Nanobody design against a STAS/SEC14 domain-containing protein

The target is a STAS/SEC14 domain-containing protein from Pseudoalteromonadaceae, possibly a single domain of it.

Target sequence: MEFKNHYGSVSIITDGPIIIGQFSGNINARLVNDFAVDLKKHISALAGKPWAYISHSTQLLATTPDAERGFTHLFRALQGTNCIATAYMFSSSIVLNQMKRIIAQAQSPIQIMDCLFDDLDSAKAYVLKQLEFAEMAC

Starting nanobody, numbered sequentially along the chain: EVQLVESGGGLVQPGGSLTLSCAASGFLSDNSNMAWYRQAPGKKRELVAYINPVRIALYMKSVKGRFTISRDNAKNSVYLQMNSLRAEDTAVYYCAALELRTQTVYWGQGTLVTVSS

Structure prediction before any mutation:
């Protein structure tokens, strides 16, 4: 489902155990909440199976301070789920710096430079290898 | 070149406890996924427990609540605390690591755990 306003948009698509969040433009806290609600529906549909997340955000320009706080809350909440792998596709240095703050504030040891990709196929291969290693879908 | 070395296996009575350790030598990044697998005679190797770089842990159903996986990133080590051991836990236990940067899977040589009634 897509959610948008005058400044930005968010949508979710899936590919098996992979949930892909697509962000464009400037993201406010309301769009983060809409994303979180829709994401929880997709997580529930996985019926407790391990899954992976890709941020497909090459068109994302920036997030507001309130949106950044919203993402931090969401990132902490997802630590209680079976999301075992994440990959990121960003074009904006502003977004990259915002994501580094979110990871640090959520107290995550993720090294984002090791999971940053230029294309979706590479991001998918990266997360699928982790799912296969964990043998969660089989 | 990464080498994985398991230790801590042995003979234990049902209801007993063991701690398995796995140390990686060489360069293994903090983004590595680590796991314990086991293989009983005549059976396929199966995942026992998994832990990723952010310490999300997953367990096979038969060991959940009895086994705990943990990691020490500073020492490139993973541990498996095994409590309330049962005869069906008898197997060779293998440490495995997925190096995410190279997407290479490394395996240890295994350590035998025997639970004898």
């Amino acid at each position: 489902m897509e959610f948008k306003n005058h400044y930005g948009s968010v949508s979710i698509i899936t590919d098996g155990p992979i949930i892909i969040g697509q962000f464009s433009g400037n993201i406010n806290a309301r769009l983060v909440n809409d994303f979180a609600v829709d994401l929880k529906k997709h997580i529930s549909a996985l019926a407790g199976k391990p899954w992976a997340y890709i941020s497909h955000s090459t068109q994302l320009l920036a997030t507001t301070p309130d949106a950044e706080r919203g993402f931090t809350h969401l990132f902490r909440a997802l630590q209680g789920t079976n999301c075992i792998a994440t990959a990121y596709m960003f074009s904006s240095s502003i977004v990259l710096n915002q994501m580094k703050r979110i990871i640090a504030q959520a107290q995550s040891p993720i090294q984002i430079m090791d999971c940053l990709f230029d294309d979706l196929d590479s991001a998918k291969a990266y997360v699928l290898k982790q799912l296969e290693f964990a043998e969660m879908a089989c | 070149e990464v080498q994985l070395v398991e230790s801590g296996g042995g003979l234990v009575q049902p209801g007993g406890s063991l701690t398995l350790s796995c140390a990686a030598s060489g360069f293994l990044s903090d983004n590595s996924n680590m796991a314990w697998y086991r293989q009983a005679p005549g059976k396929k190797r199966e995942l026992v427990a998994y832990i990723n770089p952010v310490r999300i842990a997953l367990y096979m159903k038969s060991v959940k609540g009895r086994f705990t996986i943990s990691r020490d990133n500073a020492k490139n080590s993973v541990y498996l605390q095994m409590n309330s051991l049962r005869a069906e836990d008898t197997a060779v236990y293998y440490c495995a690591a997925l190096e995410l940067r190279t997407q290479t899977v490394y395996w240890g040589q295994g350590t035998l755990v025997t639970v004898s009634s």

All structures and effects on binding here are a prediction model's estimates, presumably sensible but not measured.

1. L58->H + L100->F. In the starting design, the binder's L58 in CDR2 rests on target P50 and M136, and its L100 in CDR3 lies against target Q130. The variant is predicted to bind far more weakly, so the start remains the working design. No reliable binding position emerges, and the loss cannot be assigned to either change.

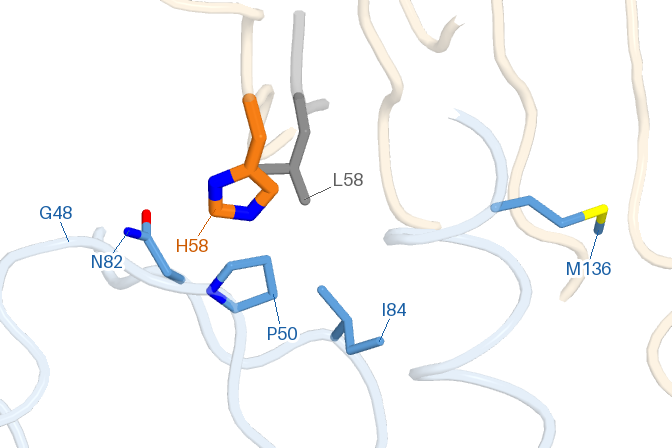
L58->H near target P50, I84 and M136, with the old side chain in gray, the new one in orange and target residues in blue. The close-ups each come from a single predicted structure, whose polar contacts are dashed; the text follows the consensus of the predictions, so the two can differ.

2. A35->L + N52->W. A35 in CDR1 touches target F133, and N52 in CDR2 hydrogen-bonds to the backbone of target I84. The pair underperforms in silico and is dropped. The complex is too uncertain to read contacts from. Both side chains grow, so crowding at either site is plausible.

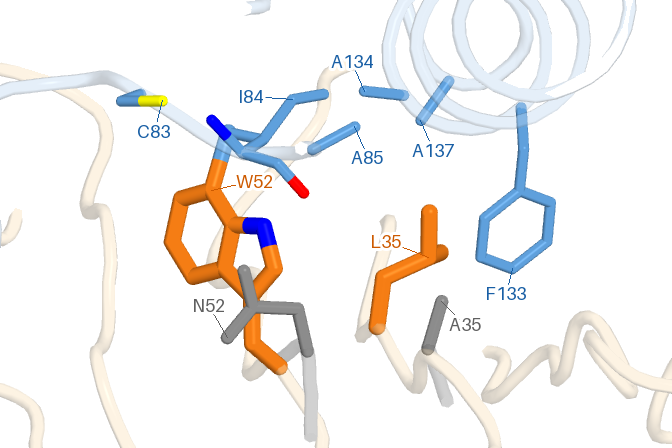
A35->L + N52->W, with target I84, F133 and A134.

3. N33->Q + M34->D. In CDR1, N33 lies against target F133, which M34 only grazes. The modelled interface improves, and this becomes the working design. Q33 keeps the F133 contact and also touches and hydrogen-bonds to target Q130, while D34 stays marginal. Elsewhere, binder I56 gains contact with target I84, and binder Q103 with target Y126. Glutamine's extra methylene probably lets its amide reach Q130, but this step cannot divide the credit between the changes.

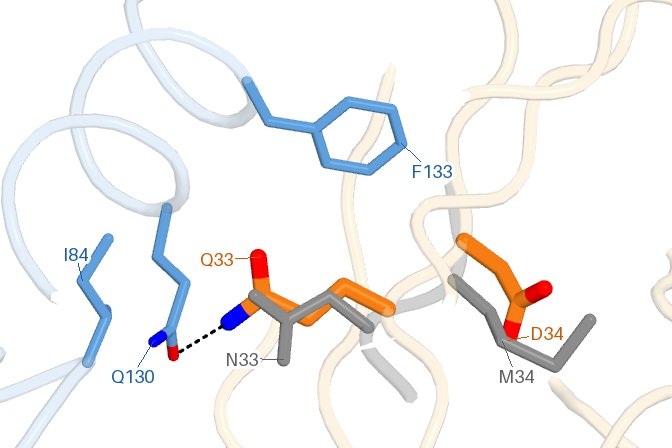
N33->Q + M34->D, with target I84, Q130 and F133.

4. L100->Y. The CDR3 leucine sits against target Q130. The modelled interaction gets much weaker, and leucine stays. The tyrosine contacts target D114 and Y126 instead, with a hydrogen bond to D114. That bond apparently does not compensate for losing the leucine's fit against Q130.

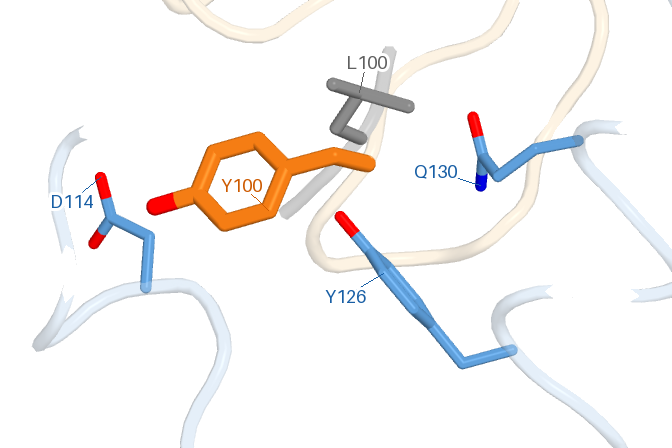
L100->Y, with target D114, Y126 and Q130.

5. L100->D. The same leucine, in contact with target Q130, becomes a short acid. Predicted binding is far weaker, and the change is discarded. Binder N31 picks up target Q111, but D100 lies close to target D114. Repulsion between the carboxylates probably adds to the cost of the lost packing.

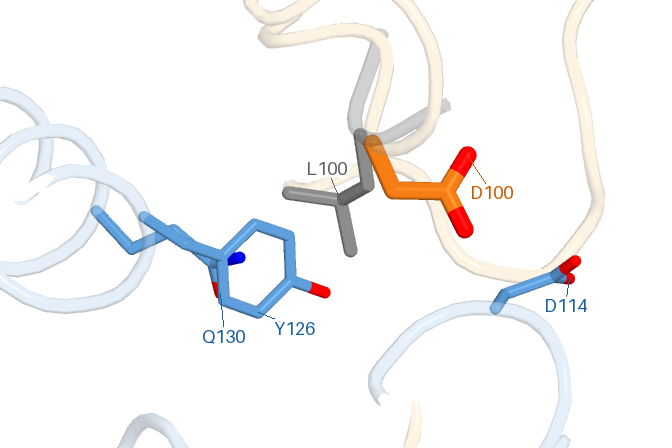
L100->D, with target D114, Y126 and Q130.

6. Q33->A + D34->V. Binder Q33 hydrogen-bonds to target Q130 and touches F133, which binder D34 only skims. The modelled interface deteriorates, and neither change is kept. A33 retains only F133, V34 remains peripheral, and the nanobody shifts. Its Y50 and N52 now hydrogen-bond to target Q130, and Y50 also to the target I84 backbone, but its L47 leaves target A134 and M136, and its V54 leaves target P109. The new bonds seem a poor trade, though either change could be responsible.

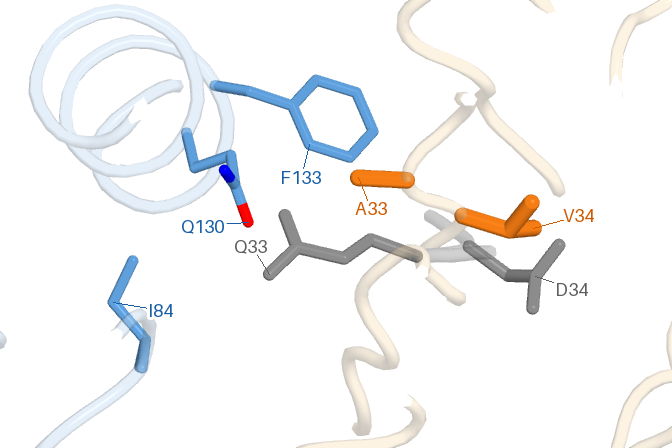
Q33->A + D34->V, with target I84, Q130 and F133.

7. L100->N. A neutral amide replaces the leucine that meets target Q130. The variant underperforms in silico and is set aside. N100 touches target Y126 instead, while binder N31 reaches target Q111 and binder I56 reaches target C83. The loss is smaller than with aspartate, consistent with both losing the Q130 contact but only aspartate adding repulsion.

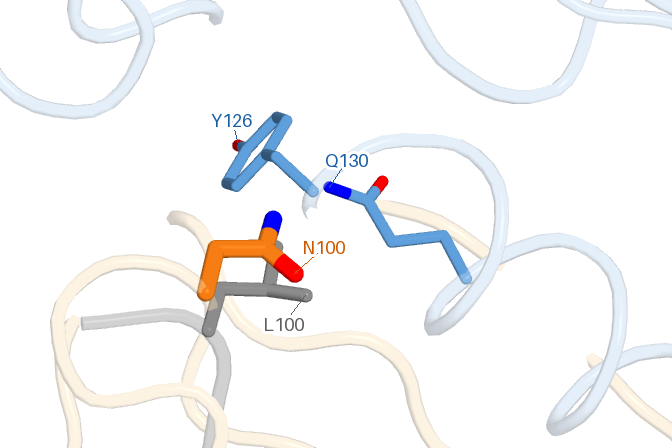
L100->N, with target Y126 and Q130.

8. L58->W + L100->N. In the working design, these leucines contact target P50 and Q130, respectively. The pair is predicted to bind much more weakly and is dropped. No dependable placement is found. Since L100->N alone costs less and still gives a defined complex, tryptophan probably adds harm, perhaps by being too bulky beside P50.

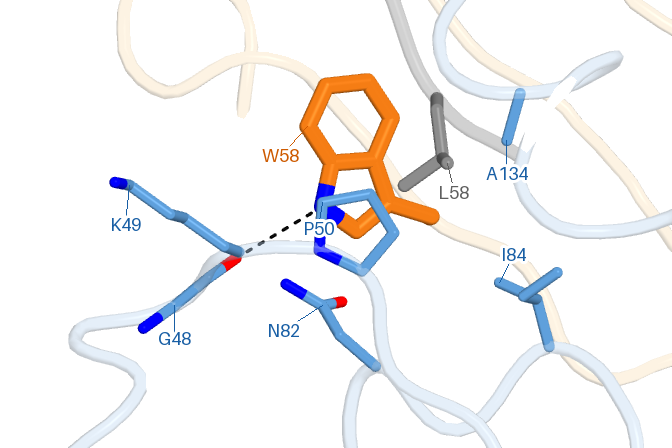
L58->W, with target P50, N82 and I84.

9. I56->V + L58->G + L98->Q. In CDR2, I56 touches target N82 and I84, and L58 touches target P50. L98 in CDR3 lies across target K129, Q130 and F133. The modelled interaction gets far weaker, and the working design stands. The new contacts are uncertain. Removing nonpolar surface at three sites may be too much, but no single change can be blamed.

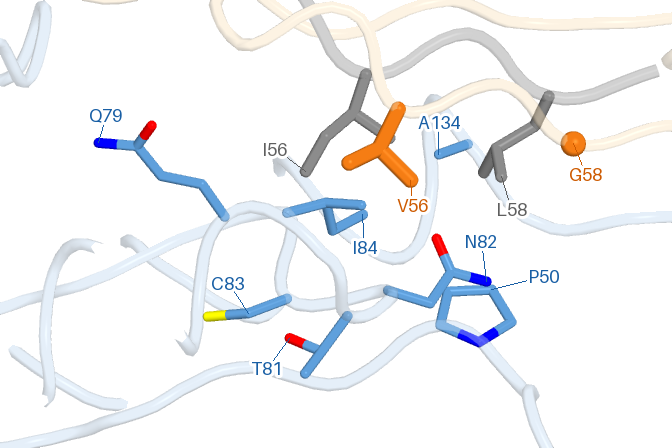
I56->V + L58->G, with target P50, N82 and I84.

10. P53->R. This CDR2 proline just brushes target P109. Predicted binding weakens, so proline is retained. The arginine makes only glancing contact with target P109, I110 and Q111, and binder Q103 loses target Y126. The loop may give up proline's rigidity while gaining little in return.

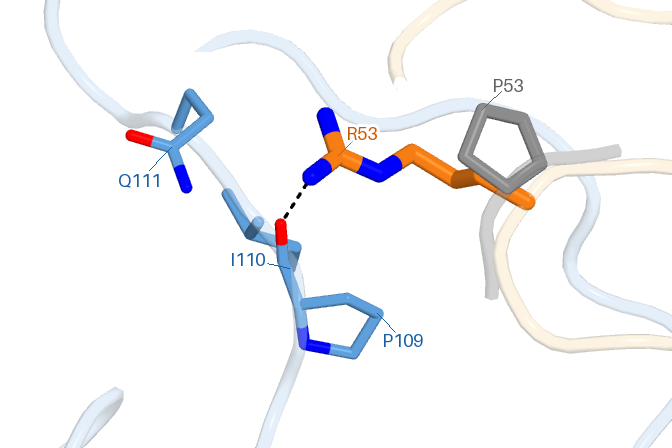
P53->R, with target P109, I110 and Q111.

11. Q33->N + D34->L + T104->D. Binder Q33 engages target Q130 and F133, binder D34 scarcely reaches F133, and T104 in CDR3 has no stable target contact. The modelled interface deteriorates, and the changes are discarded. N33 keeps F133 but loses Q130, while L34 and D104 add no real contact. The shorter amide probably cannot span the gap, although the other changes may share the cost.

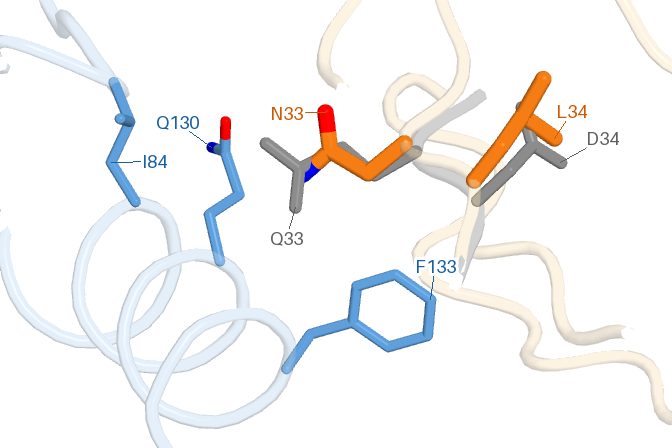
Q33->N + D34->L, with target I84, Q130 and F133.

12. I56->Y + A96->F. Binder I56 rests on target N82 and I84, and A96 in CDR3 on target F133. The pair underperforms badly in silico and is not kept. The binding position is unresolved. Either ring could crowd its site, with F96 possibly taking space that F133 needs.

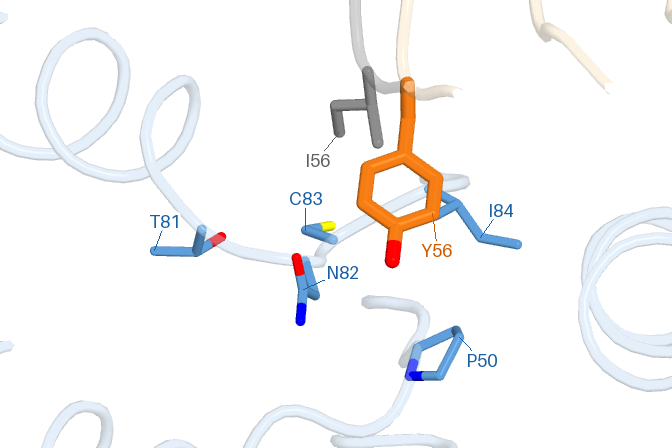
I56->Y, with target N82, C83 and I84.

13. N52->R + Y59->D. In CDR2, N52 hydrogen-bonds to the target I84 backbone, and Y59 grazes target M136. The variant is predicted to bind far more weakly and is dropped. There is no trustworthy complex to inspect. Arginine may be too long for the asparagine's site, or losing the tyrosine may unsettle the nanobody.

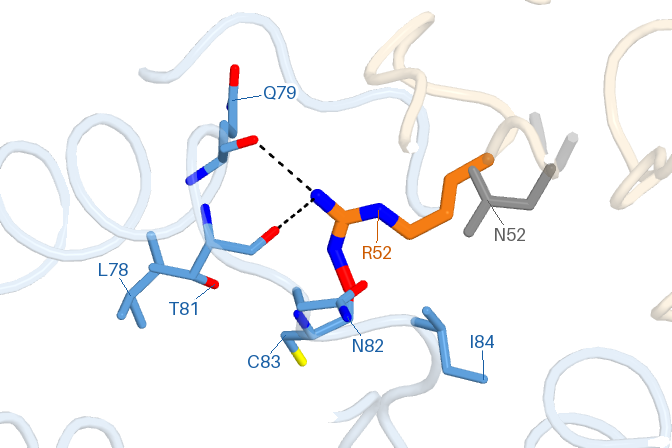
N52->R, with target T81, N82, C83 and I84.

14. V54->F + Q103->E. V54 in CDR2 contacts target P109, and Q103 in CDR3 lies against target Y126 and K129. The modelled interface deteriorates sharply, leaving the working design as it is. F54 touches both P109 and target I110, but E103 nearly loses its two partners, despite its possible attraction to lysine. Weaker CDR3 packing or an awkward fit of the ring could explain the result.

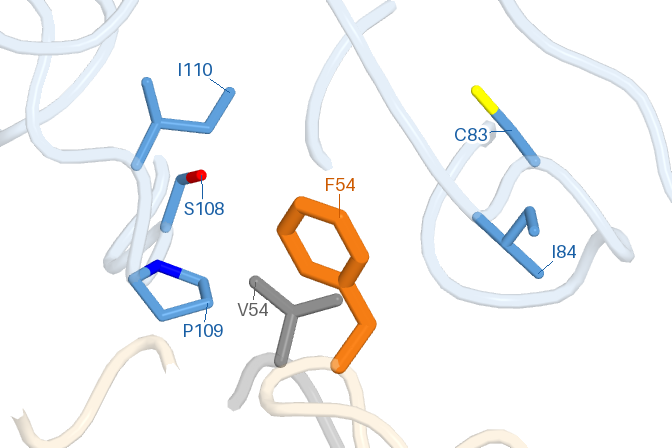
V54->F, with target S108, P109 and I110.

15. R55->G + I56->V + T104->D. Binder I56 touches target N82 and I84, whereas R55 in CDR2 and T104 in CDR3 have no lasting partners. The modelled interaction gets stronger, and all three changes enter the working design. V56 keeps only I84, and G55 and D104 stay free of the target. Binder N31 gains target Q111, and the backbone of binder Q103 hydrogen-bonds to target K129. The benefit may come through loop shape, but no change is isolated.

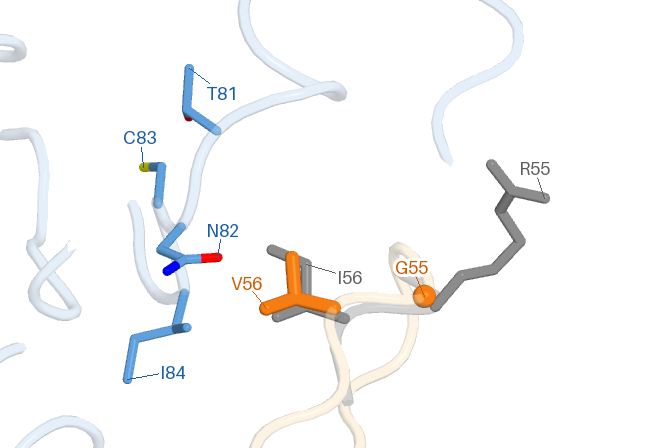
R55->G + I56->V, with target N82, C83 and I84.

16. D30->S + Q33->I + D104->T. Binder Q33 now hydrogen-bonds to both target Q130 and the target I84 backbone, and touches F133. D30 in CDR1 and D104 in CDR3 have no consistent contacts. Predicted binding is much weaker, and the changes are dropped. I33 still touches Q130 and F133 but makes neither bond. The N31 and Q103 gains of step 15 vanish, as does V56's contact, although binder V54 adds target I110 and binder L58 adds target N82 and I84. Losing the amide is a plausible cause, but the other changes may contribute.

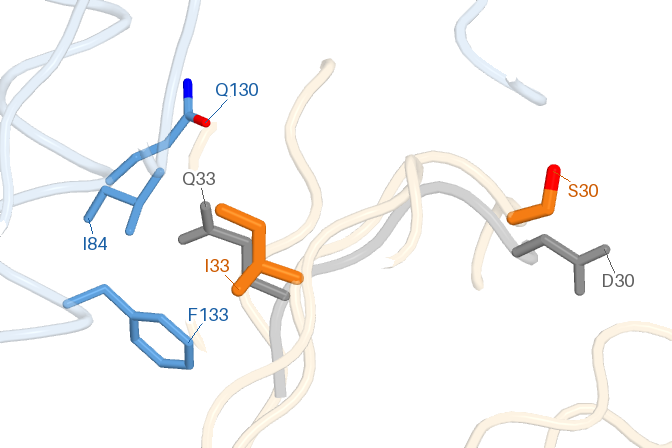
D30->S + Q33->I, with target I84, Q130 and F133.

17. D34->L. This CDR1 aspartate has only faint contact with target F133. The variant underperforms by a wide margin in silico, so aspartate stays. Leucine is equally marginal, while binder V105 gains F133 and binder Q103 loses its backbone bond to target K129. Position 34's own contacts do not explain so large a loss, which suggests an indirect effect on the loops.

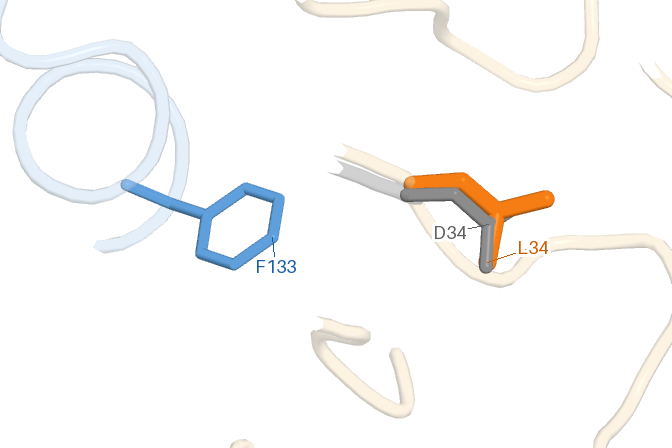
D34->L, with target F133.

18. A57->I. This CDR2 alanine has no persistent contact with the target. The variant is predicted to bind more tightly and becomes the working design. Isoleucine has no such contact either. Binder V105 gains target F133, while binder N31 loses target Q111 and its hydrogen bond to target D114. These contacts do not clearly explain the gain, though a β-branched residue may steady the strand carrying V56 and L58.

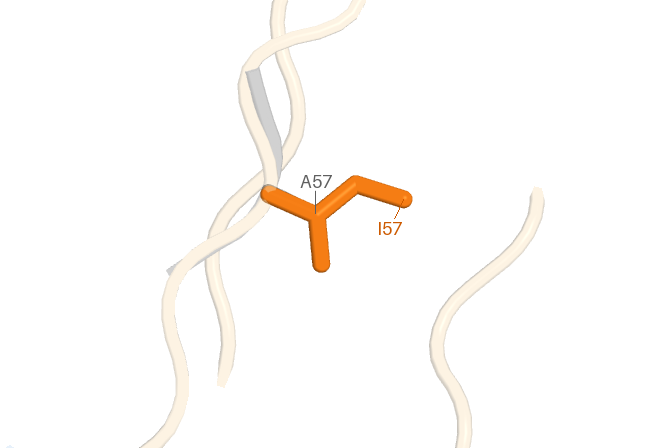
A57->I, with no target residue near enough to draw.

The design from step 18 is the best overall and far outperforms the start in silico. It carries N33->Q + M34->D + R55->G + I56->V + A57->I + T104->D, and its interface is predicted with confidence.

Final sequence: EVQLVESGGGLVQPGGSLTLSCAASGFLSDNSQDAWYRQAPGKKRELVAYINPVGVILYMKSVKGRFTISRDNAKNSVYLQMNSLRAEDTAVYYCAALELRTQDVYWGQGTLVTVSS

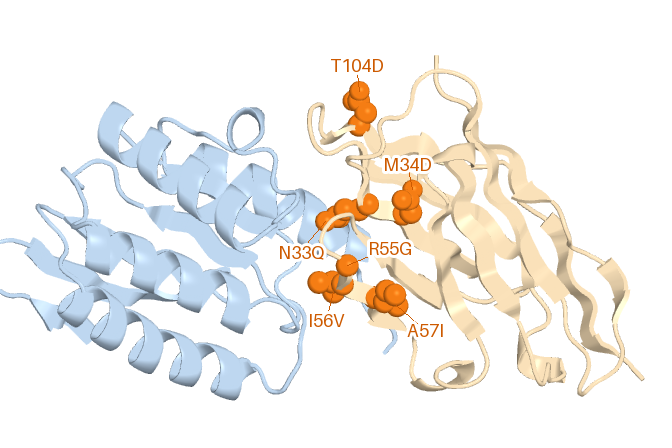
The final complex, with the target in pale blue, the binder in pale orange and side chains that differ from the start as orange spheres.

The predictions favor a binder that surrounds target F133 with mostly nonpolar side chains: small A35 and A96, aliphatic L98 and V105, and aromatic Y50, with framework Y37 hydrogen-bonding to the F133 backbone. At binder position 33 they favor glutamine, which touches that ring while bonding to target Q130 and the I84 backbone.

Around this center, binder L100 against target Q130 is preferred to tyrosine, aspartate or asparagine. The binder's aliphatic V54, V56 and L58 meet target P109, I84 and P50, respectively, and its L47 covers target A134 to M136. Binder Q103 lies against target Y126 and K129, and binder R101 against target D114. Despite little or no direct contact, aspartate is favored over leucine at binder position 34, and isoleucine over alanine at 57.

The predictions argue against an acid at binder position 100, near target D114, and against arginine at binder position 53. Less certainly, since the evidence comes from combined changes, they disfavor bulkier side chains at binder positions 35, 52, 54, 56, 58 and 96, and replacing Q33 or Q103.